Reshaping a minibinder against a ribbon worm protein

A phenylalanine on one of the target's helices meets both helices of a 65-residue minibinder, within a site that also takes in loops and a short stretch of strand. The target is putative gamma-glutamylcyclotransferase CG2811 isoform X1 from Lineus longissimus. All structures and outcomes here are model predictions, untested by experiment.

Target sequence: MTNYTRVLVYGTLLRGQPNHYLIQNKDNGEAKYIGIGQLQDRRPLVTATPYNIPFLLDVPGEGENITGEIFDVDDKMLKVLDDLENHPNFYQREIIPFTFKKDSQDKPTEDSTGSAWVYLMKEFNKKMLQLPFLKSYDSNDHLRSYKKRPAGRSREEHAKYLNDFVKGNNCDEN

Starting binder: SGEDEELEDMVFMLVIYVHILEEEVERARRAGDEEGYRRLLRMFERADAMMWRLWEYMKERRRRQ

The predicted pose of the binder on its target:
């Protein structure tokens, strides 16, 4: 019997966004599209670093009620997503309540509720709160995505560098 | 070091500035303010280029240390 975990994504994993191919690749496991949901609490969605990476900041009550796409994923796919998000060292996922807005056929639904795992940035440099709060993420709408230079491939060093930058003075490692 | 922390803060503030300019460019575009749009777009492009240069400088500096 396959165990499915419900996740809600809001950034690069959305349909039409740069990392969605990971969800589509059956070698990564299985993912079933469930529909669109809106988080019941407001949280700031920002893009940061020169790479325009989306972050959902764990500051309930600020920002917007973010809409995202809901997928039921098997254990193999969940590991792929956790690896992408560098969970739990970078993003930490939590169970967050949401209201359904569209079903799996993208048709409007009656407002029912559910909960899903959502990747959050729980510790971060307070300067992140000075970035514009977005209603949604779309890499194709950002001017920088059209002018972005190709990035290098030093993944481990790159990930540590991003982590240190985003967490900055809020990091308690000395 | 305190100098490294200061450099990181300056980079962060530039990243914030670039994102704010992006919003202002889009606002001018929606308002039909052609001269404002062109001016803000140029400011954005210059700030974005500086942001990338400073970011790469910071990365290279930390690798050498």
């Amino acid at each position: 019997m396959t165990n499915y975990t419900r996740v809600l994504v809001y950034g690069t994993l959305l349909r039409g966004q740069p990392n969605h191919y990971l969800i589509q690749n059956k070698d990564n496991g299985e993912a079933k599209y469930i529909g669109i949901g809106q988080l019941q609490d407001r949280r700031p969605l920002v893009t940061a670093t020169p790479y325009n990476i989306p972050f959902l900041l764990d500051v309930p009550g600020e920002g917007e009620n973010i809409t995202g796409e809901i997928f039921d994923v098997d254990d193999k796919m969940l590991k792929v997503l956790d690896d992408l998000e560098n969970h739990p060292n970078f993003y930490q996922r939590e169970i967050i309540p949401f209201t359904f807005k569209k079903d799996s056929q993208d048709k409007p639904t009656e407002d029912s509720t559910g909960s899903a795992w959502v990747y959050l940035m729980k510790e971060f440099n307070k300067k992140m709160l000075q970035l514009p709060f977005l209603k949604s993420y779309d890499s194709n709408d950002h001017l920088r995505s059209y002018k972005k230079r190709p990035a290098g491939r030093s993944r481990e060093e790159h990930a540590k560098y991003l982590n240190d930058f985003v967490k900055g003075n809020n990091c308690d490692e000395n | 070091s305190g100098e490294d922390e200061e450099l990181e803060d300056m980079v962060f503030m530039l990243v914030i500035y670039v994102h704010i300019l992006e919003e202002e460019v889009e606002r001018a575009r929606r308002a039909g303010d052609e001269e404002g749009y062109r001016r803000l777009l140029r400011m954005f492009e210059r700030a974005d280029a500086m942001m990338w240069r400073l970011w790469e400088y910071m990365k290279e500096r930390r690798r050498r240390q």

Each variant makes one or more swaps in the parent, meaning the best binder so far.

What does Ile16Leu, in the first helix, do to affinity? Predicted affinity is essentially unchanged, and the parent stays. Isoleucine touches target Lys127, Gln130 and Leu131, whereas leucine keeps only Leu131. This parent seems to tolerate the narrower contact.

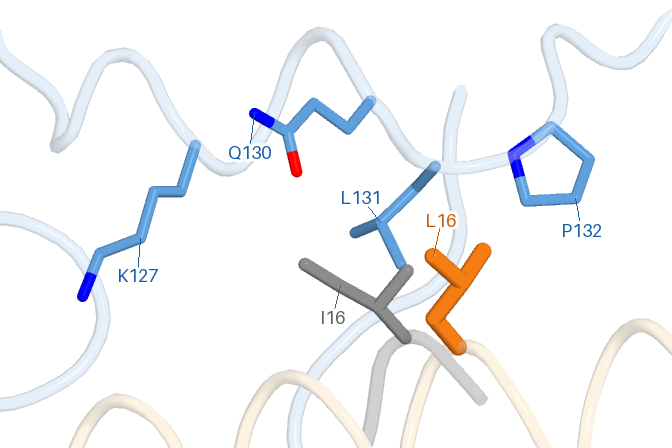
Ile16Leu near target Lys127, Gln130 and Leu131, with the old side chain gray, the new one orange and target residues blue. Each close-up shows one of several predicted models, with close polar atoms joined by dashes; the text goes by what most predictions agree on, which may be fewer bonds.

Does Phe12Tyr, also in the first helix, improve recognition? No, predicted recognition is about the same, and the swap is dropped. Either ring lies against target Lys127, Met128 and Phe165, and tyrosine adds a hydrogen bond to the Phe165 backbone. However, the binder shifts and its His19 leaves target Thr47, perhaps cancelling the gain.

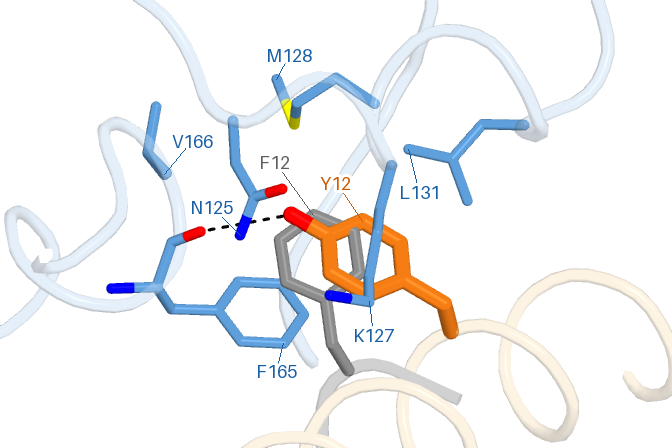
Phe12Tyr among target Asn125, Lys127, Met128 and Phe165.

Is binding impaired by Phe44His, in the second helix? Not at all; predicted binding is enhanced, and this becomes the parent. Both rings rest on target Leu143, but now binder Leu41 joins in and Glu23 forms a salt bridge with target Arg144, while Lys59 loses its hydrogen bond to target Tyr51. A smaller, more polar ring may let this loop settle closer.

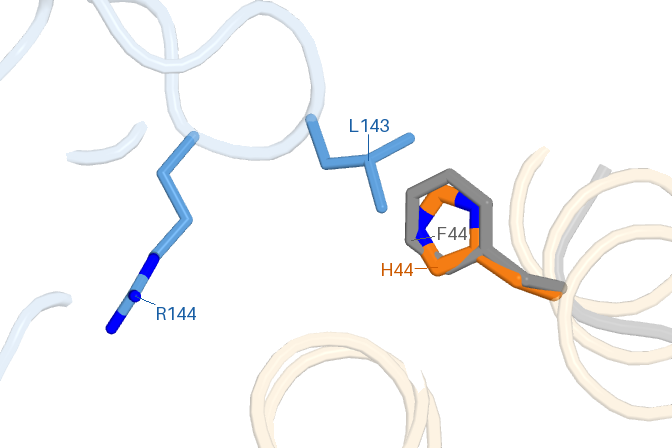
Phe44His beside target Leu143 and Arg144.

Where does a variant with Phe12Trp, Ile16Phe and His19Leu stand against the parent? Far behind in predicted binding. Leucine cannot make His19's hydrogen bonds to target Asn52 and the Thr47 backbone, and touches only Pro132. Tryptophan keeps most of the old ring's neighbours, Phe16 loses target Leu131, and the binder moves. Both added bulk and lost polarity could contribute.

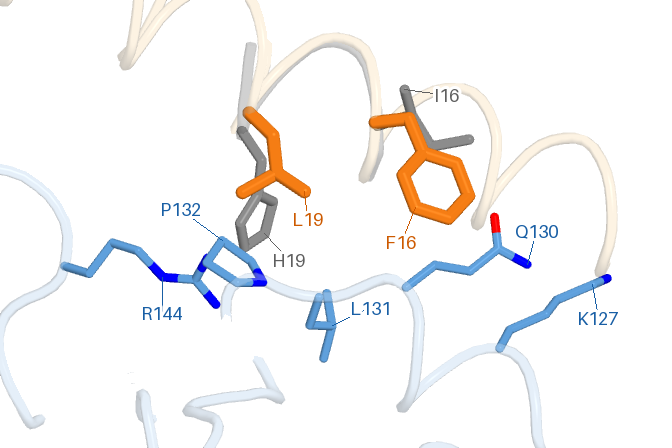
His19Leu and Ile16Phe near target Gln130, Leu131 and Pro132, with the old binder overlaid on the new pose.

Does Ile16Leu make the binder stickier now that it carries His44? No, it is predicted to be far less sticky. Leucine trades target Gln130 for Pro132, binder Ile20 and Glu23 come off that proline, and His19 loses its bond to target Asn52. Evidently a swap tolerated in one parent can be costly in another.

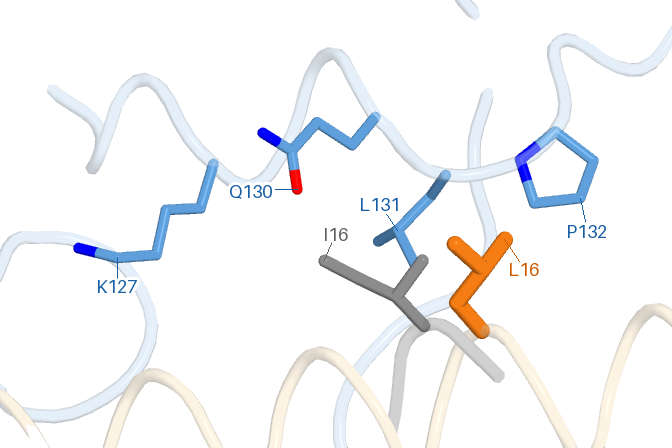
Ile16Leu beside target Gln130, Leu131 and Pro132.

What do Phe12His and His19Arg do to affinity? They lower predicted affinity sharply, and no reliable placement emerges. Histidine offers a less greasy face to target Met128 and Phe165, and arginine may be too long for the spot by Thr47. Either could be responsible.

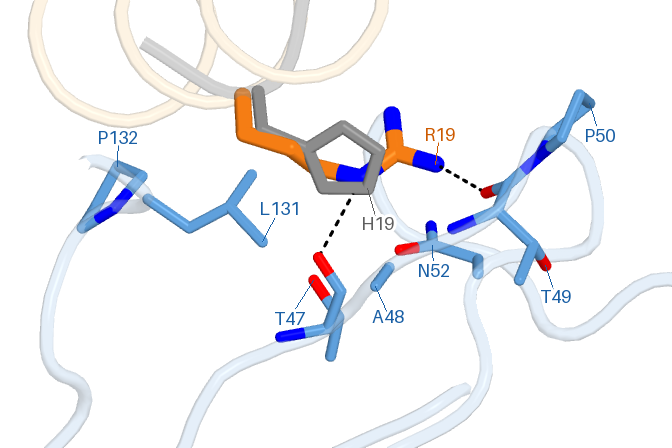
His19Arg near target Thr47, Asn52, Leu131 and Pro132.

Do His19Tyr, Ile20Leu and Trp52Leu improve recognition? No, predicted recognition is much worse, and the model cannot seat the binder with confidence. In the parent, His19 bonds to target Thr47, Ile20 touches Pro132, and Trp52 covers Pro50 and Tyr51. Crowding at binder position 19 and a lost ring at 52 are plausible causes.

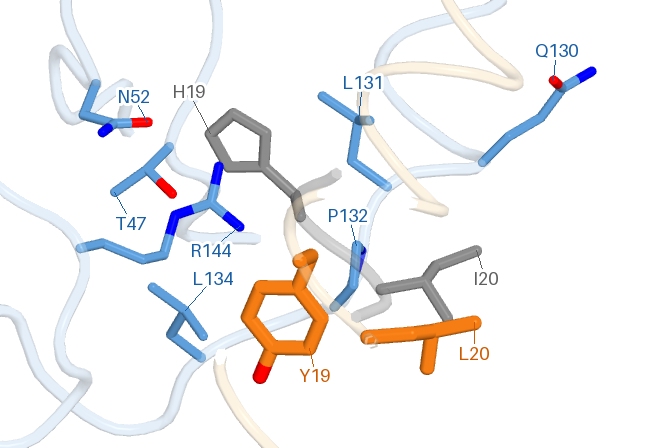
His19Tyr and Ile20Leu near target Thr47, Leu131 and Pro132.

Is binding impaired by His44Pro with Met51Lys? Yes, severely in the prediction, which leaves the binder's position uncertain. Proline could disrupt the second helix where His44 meets target Leu143, while lysine puts a charge where methionine lay against target Pro50.

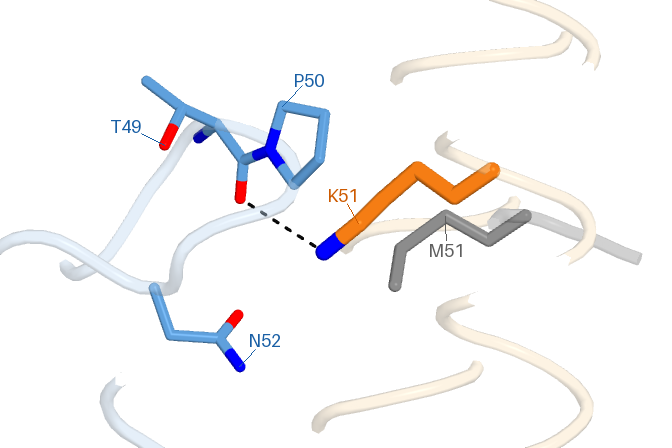
Met51Lys near target Thr49, Pro50 and Asn52.

Where does the variant with Glu23Gln, Met51Thr and Lys59Arg stand? Far behind the parent in modelled binding. Arginine keeps target Tyr161 and adds a salt bridge to Asp164. But neutral Gln23 loses target Arg144 and Pro132, the shorter Thr51 no longer holds Pro50, and the binder slides away from Thr47. These losses apparently outweigh the new bridge.

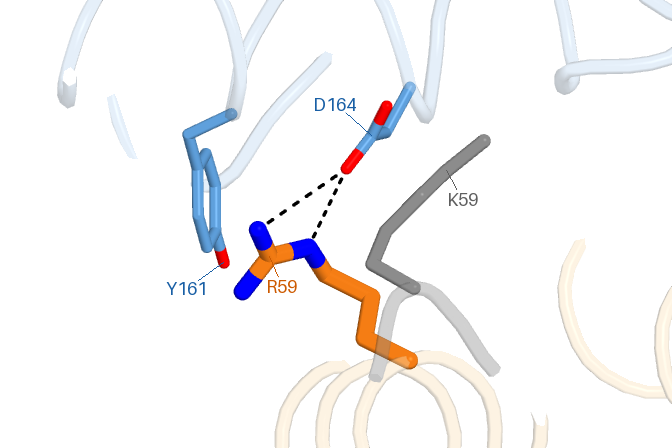
Lys59Arg beside target Tyr161 and Asp164, with the old binder overlaid on the new pose.

Do Glu5Arg, His19Asn and Ile20Leu make the binder stickier? Yes, it is predicted to be stickier, and all three pass into the new parent. Asparagine hydrogen-bonds to target Thr47 and still touches Leu131 and Pro132, though it gives up Asn52 and Ala48. Binder Val15 now reaches Ala48, Leu20 keeps target Pro132, and Arg5 merely grazes Cys171. A compact, neutral polar group may suit position 19, but no swap can be credited alone.

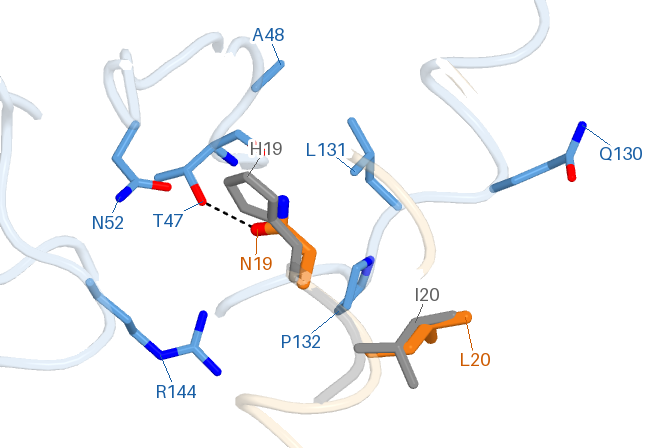
His19Asn and Ile20Leu near target Thr47, Ala48, Leu131 and Pro132.

What do Arg5Gln, Asn19Asp and Glu22Gln do to affinity? Predicted affinity falls steeply. Aspartate leaves target Thr47 and Leu131 and pairs with Arg144, while Gln22 surrenders its own bridge to Arg144 for a hydrogen bond to Asp141. Position 5 remains marginal. Moving the negative charge may pull position 19 away from a more useful job.

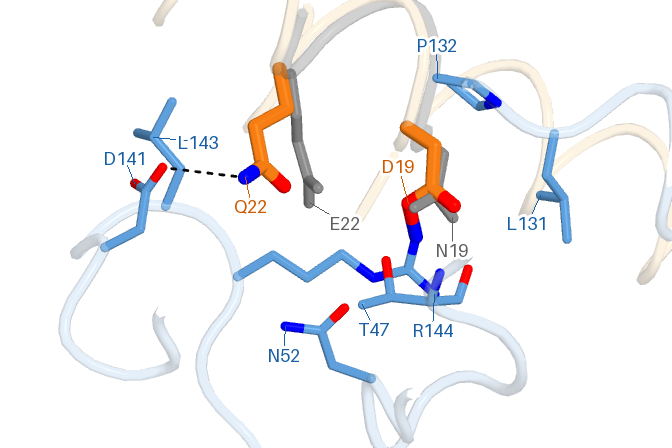
Asn19Asp and Glu22Gln near target Thr47, Asp141 and Arg144.

Do Glu8Lys and Leu41Ile improve recognition? No, computed recognition is about level, so neither is kept. Lysine retains target Phe165 and adds a hydrogen bond to the Asp164 backbone, and isoleucine sits on Leu143 as leucine did. Binder Arg62 also bridges to Asp164, yet these extra polar contacts bring no clear benefit.

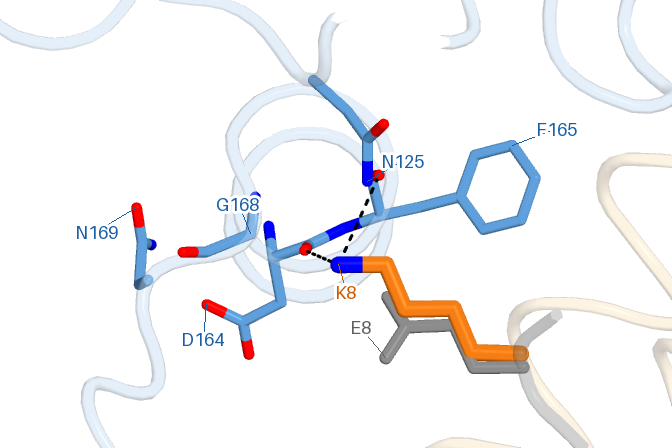
Glu8Lys beside target Asp164 and Phe165.

Is binding impaired by Asp9Ser, Trp52Tyr and Met58Ile? Yes, predicted binding is weaker. Serine reduces a salt bridge with target Lys127 to a hydrogen bond, tyrosine only skims target Pro50 and Tyr51, and isoleucine loses methionine's faint touch on Phe165. The smaller ring probably covers the loop less well, though it is not tested alone.

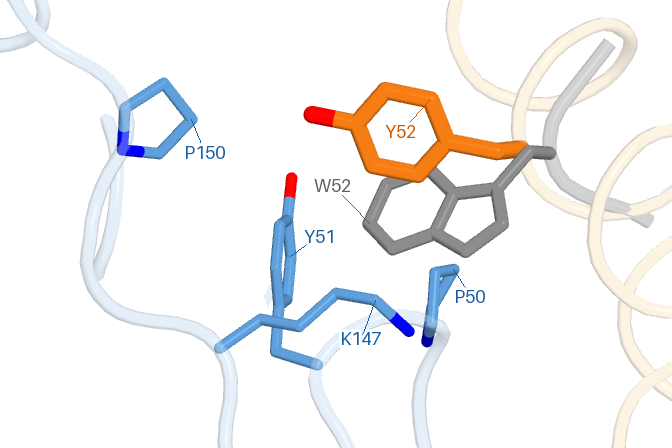
Trp52Tyr near target Pro50, Tyr51 and Lys147.

Where does the variant with Lys59Thr and Arg62Lys stand? Ahead in predicted binding, so it becomes the parent. Lys59 sat near target Arg153, a like charge. Threonine removes that pairing, stays against Tyr161 and gains a backbone hydrogen bond to it, and binder Trp55 also reaches that ring. Lys62 just brushes Tyr161 and Asp164. Relieved repulsion is a reasonable explanation, although the swaps come together.

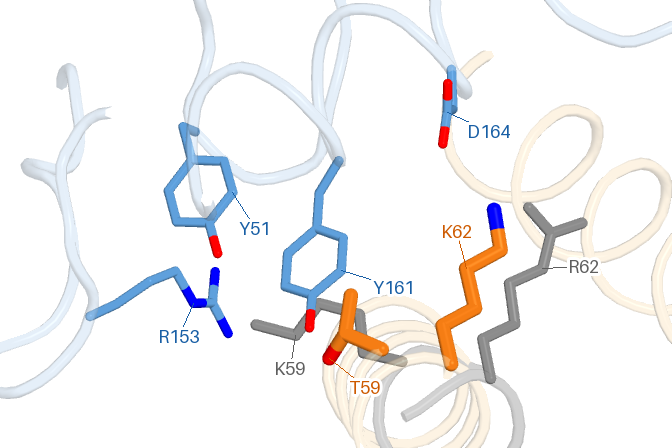
Lys59Thr and Arg62Lys near target Arg153, Tyr161 and Asp164.

Does Asp9Glu make the binder stickier? No, it is predicted to be about equally sticky, and aspartate stays. The salt bridge to target Lys127 fades to a glancing contact, suggesting that its exact geometry matters little.

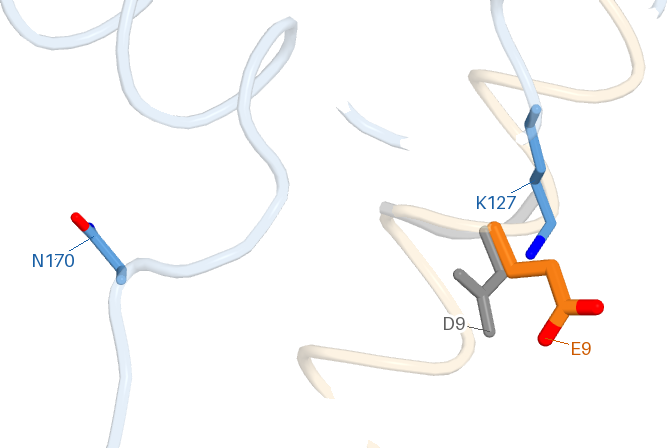
Asp9Glu near target Lys127 and Asn170.

What do Ile16Asn and Leu41Ile do to affinity? They lower it in the prediction. Asparagine keeps target Leu131 but loses Gln130, and binder Val15 comes off Phe165. Ile41 still meets target Leu143 and appeared in an earlier level variant, so a polar group against greasy Leu131 is the likelier cause.

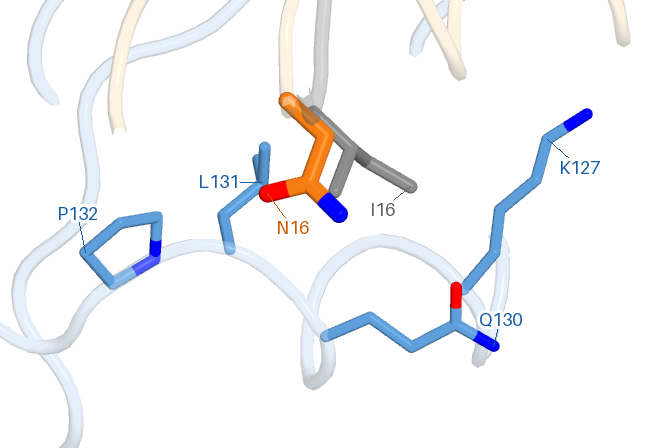
Ile16Asn beside target Gln130, Leu131 and Pro132.

Do Arg5Lys, Val11Glu and Asn19Asp improve recognition? No, predicted recognition is far worse, with no trustworthy arrangement of the pair. Arg5 has no stable contact to lose. The other swaps put negative charges where valine met target Phe165 and asparagine met Thr47 and Leu131, both probably poor settings for an acid.

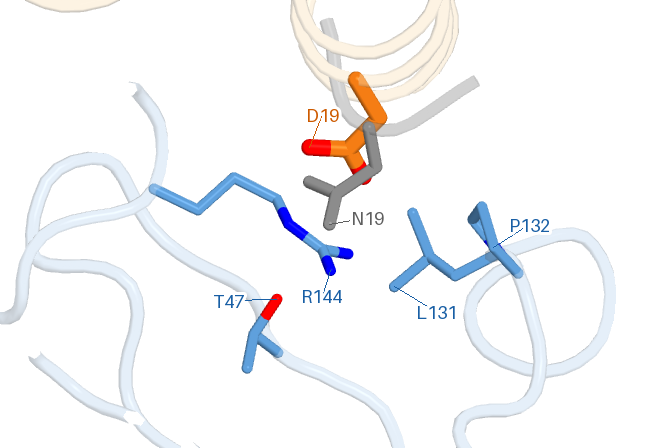
Asn19Asp near target Thr47, Leu131, Pro132 and Arg144.

The best design carries Glu5Arg, His19Asn, Ile20Leu, Phe44His, Lys59Thr and Arg62Lys. It is predicted to bind far better than the starting binder, with a confidently modelled interface.

Final binder: SGEDRELEDMVFMLVIYVNLLEEEVERARRAGDEEGYRRLLRMHERADAMMWRLWEYMTERKRRQ

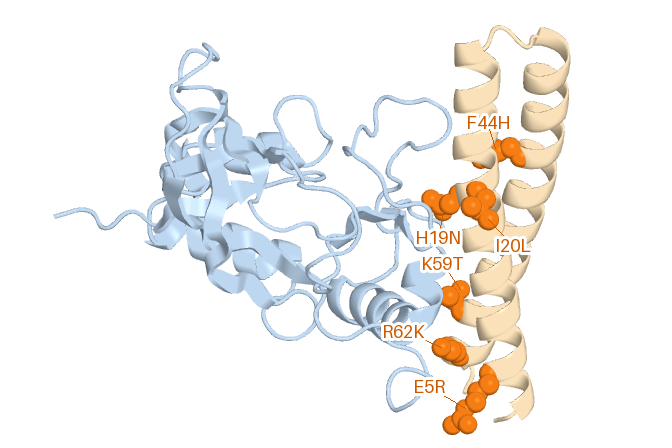
The final complex, with the target pale blue, the binder pale orange and side chains that differ from the start as orange spheres.

What does this target want from a binder? On the first helix, the predictions favor nonpolar Val11, Phe12 and Val15 around target Phe165, with tyrosine tolerated at 12 in the starting design. They favor isoleucine at 16 against target Gln130 and Leu131, and leucine or isoleucine at 20 against Pro132. Position 19 does best with asparagine or histidine bonding to target Thr47, and acids at 22 and 23 complement Arg144.

On the second helix, they favor leucine or isoleucine at 41 and histidine at 44 against target Leu143. Binder Met51, Trp52 and Trp55 cover the target's Pro50 and Tyr51 loop, with Trp55 also reaching Tyr161 and Phe165, and a small, neutral residue at 59 appears to suit the neighbourhood of Arg153.

The predictions argue against charged, bulky or purely greasy residues at binder position 19, charge at 11 or 51, a polar residue at 16, smaller side chains at 51 or 52, and proline within a helix. Most of these warnings come from combined swaps, so they are less certain position by position. An added hydrogen bond or salt bridge is not enough by itself, especially if the binder loses its hold on target Thr47.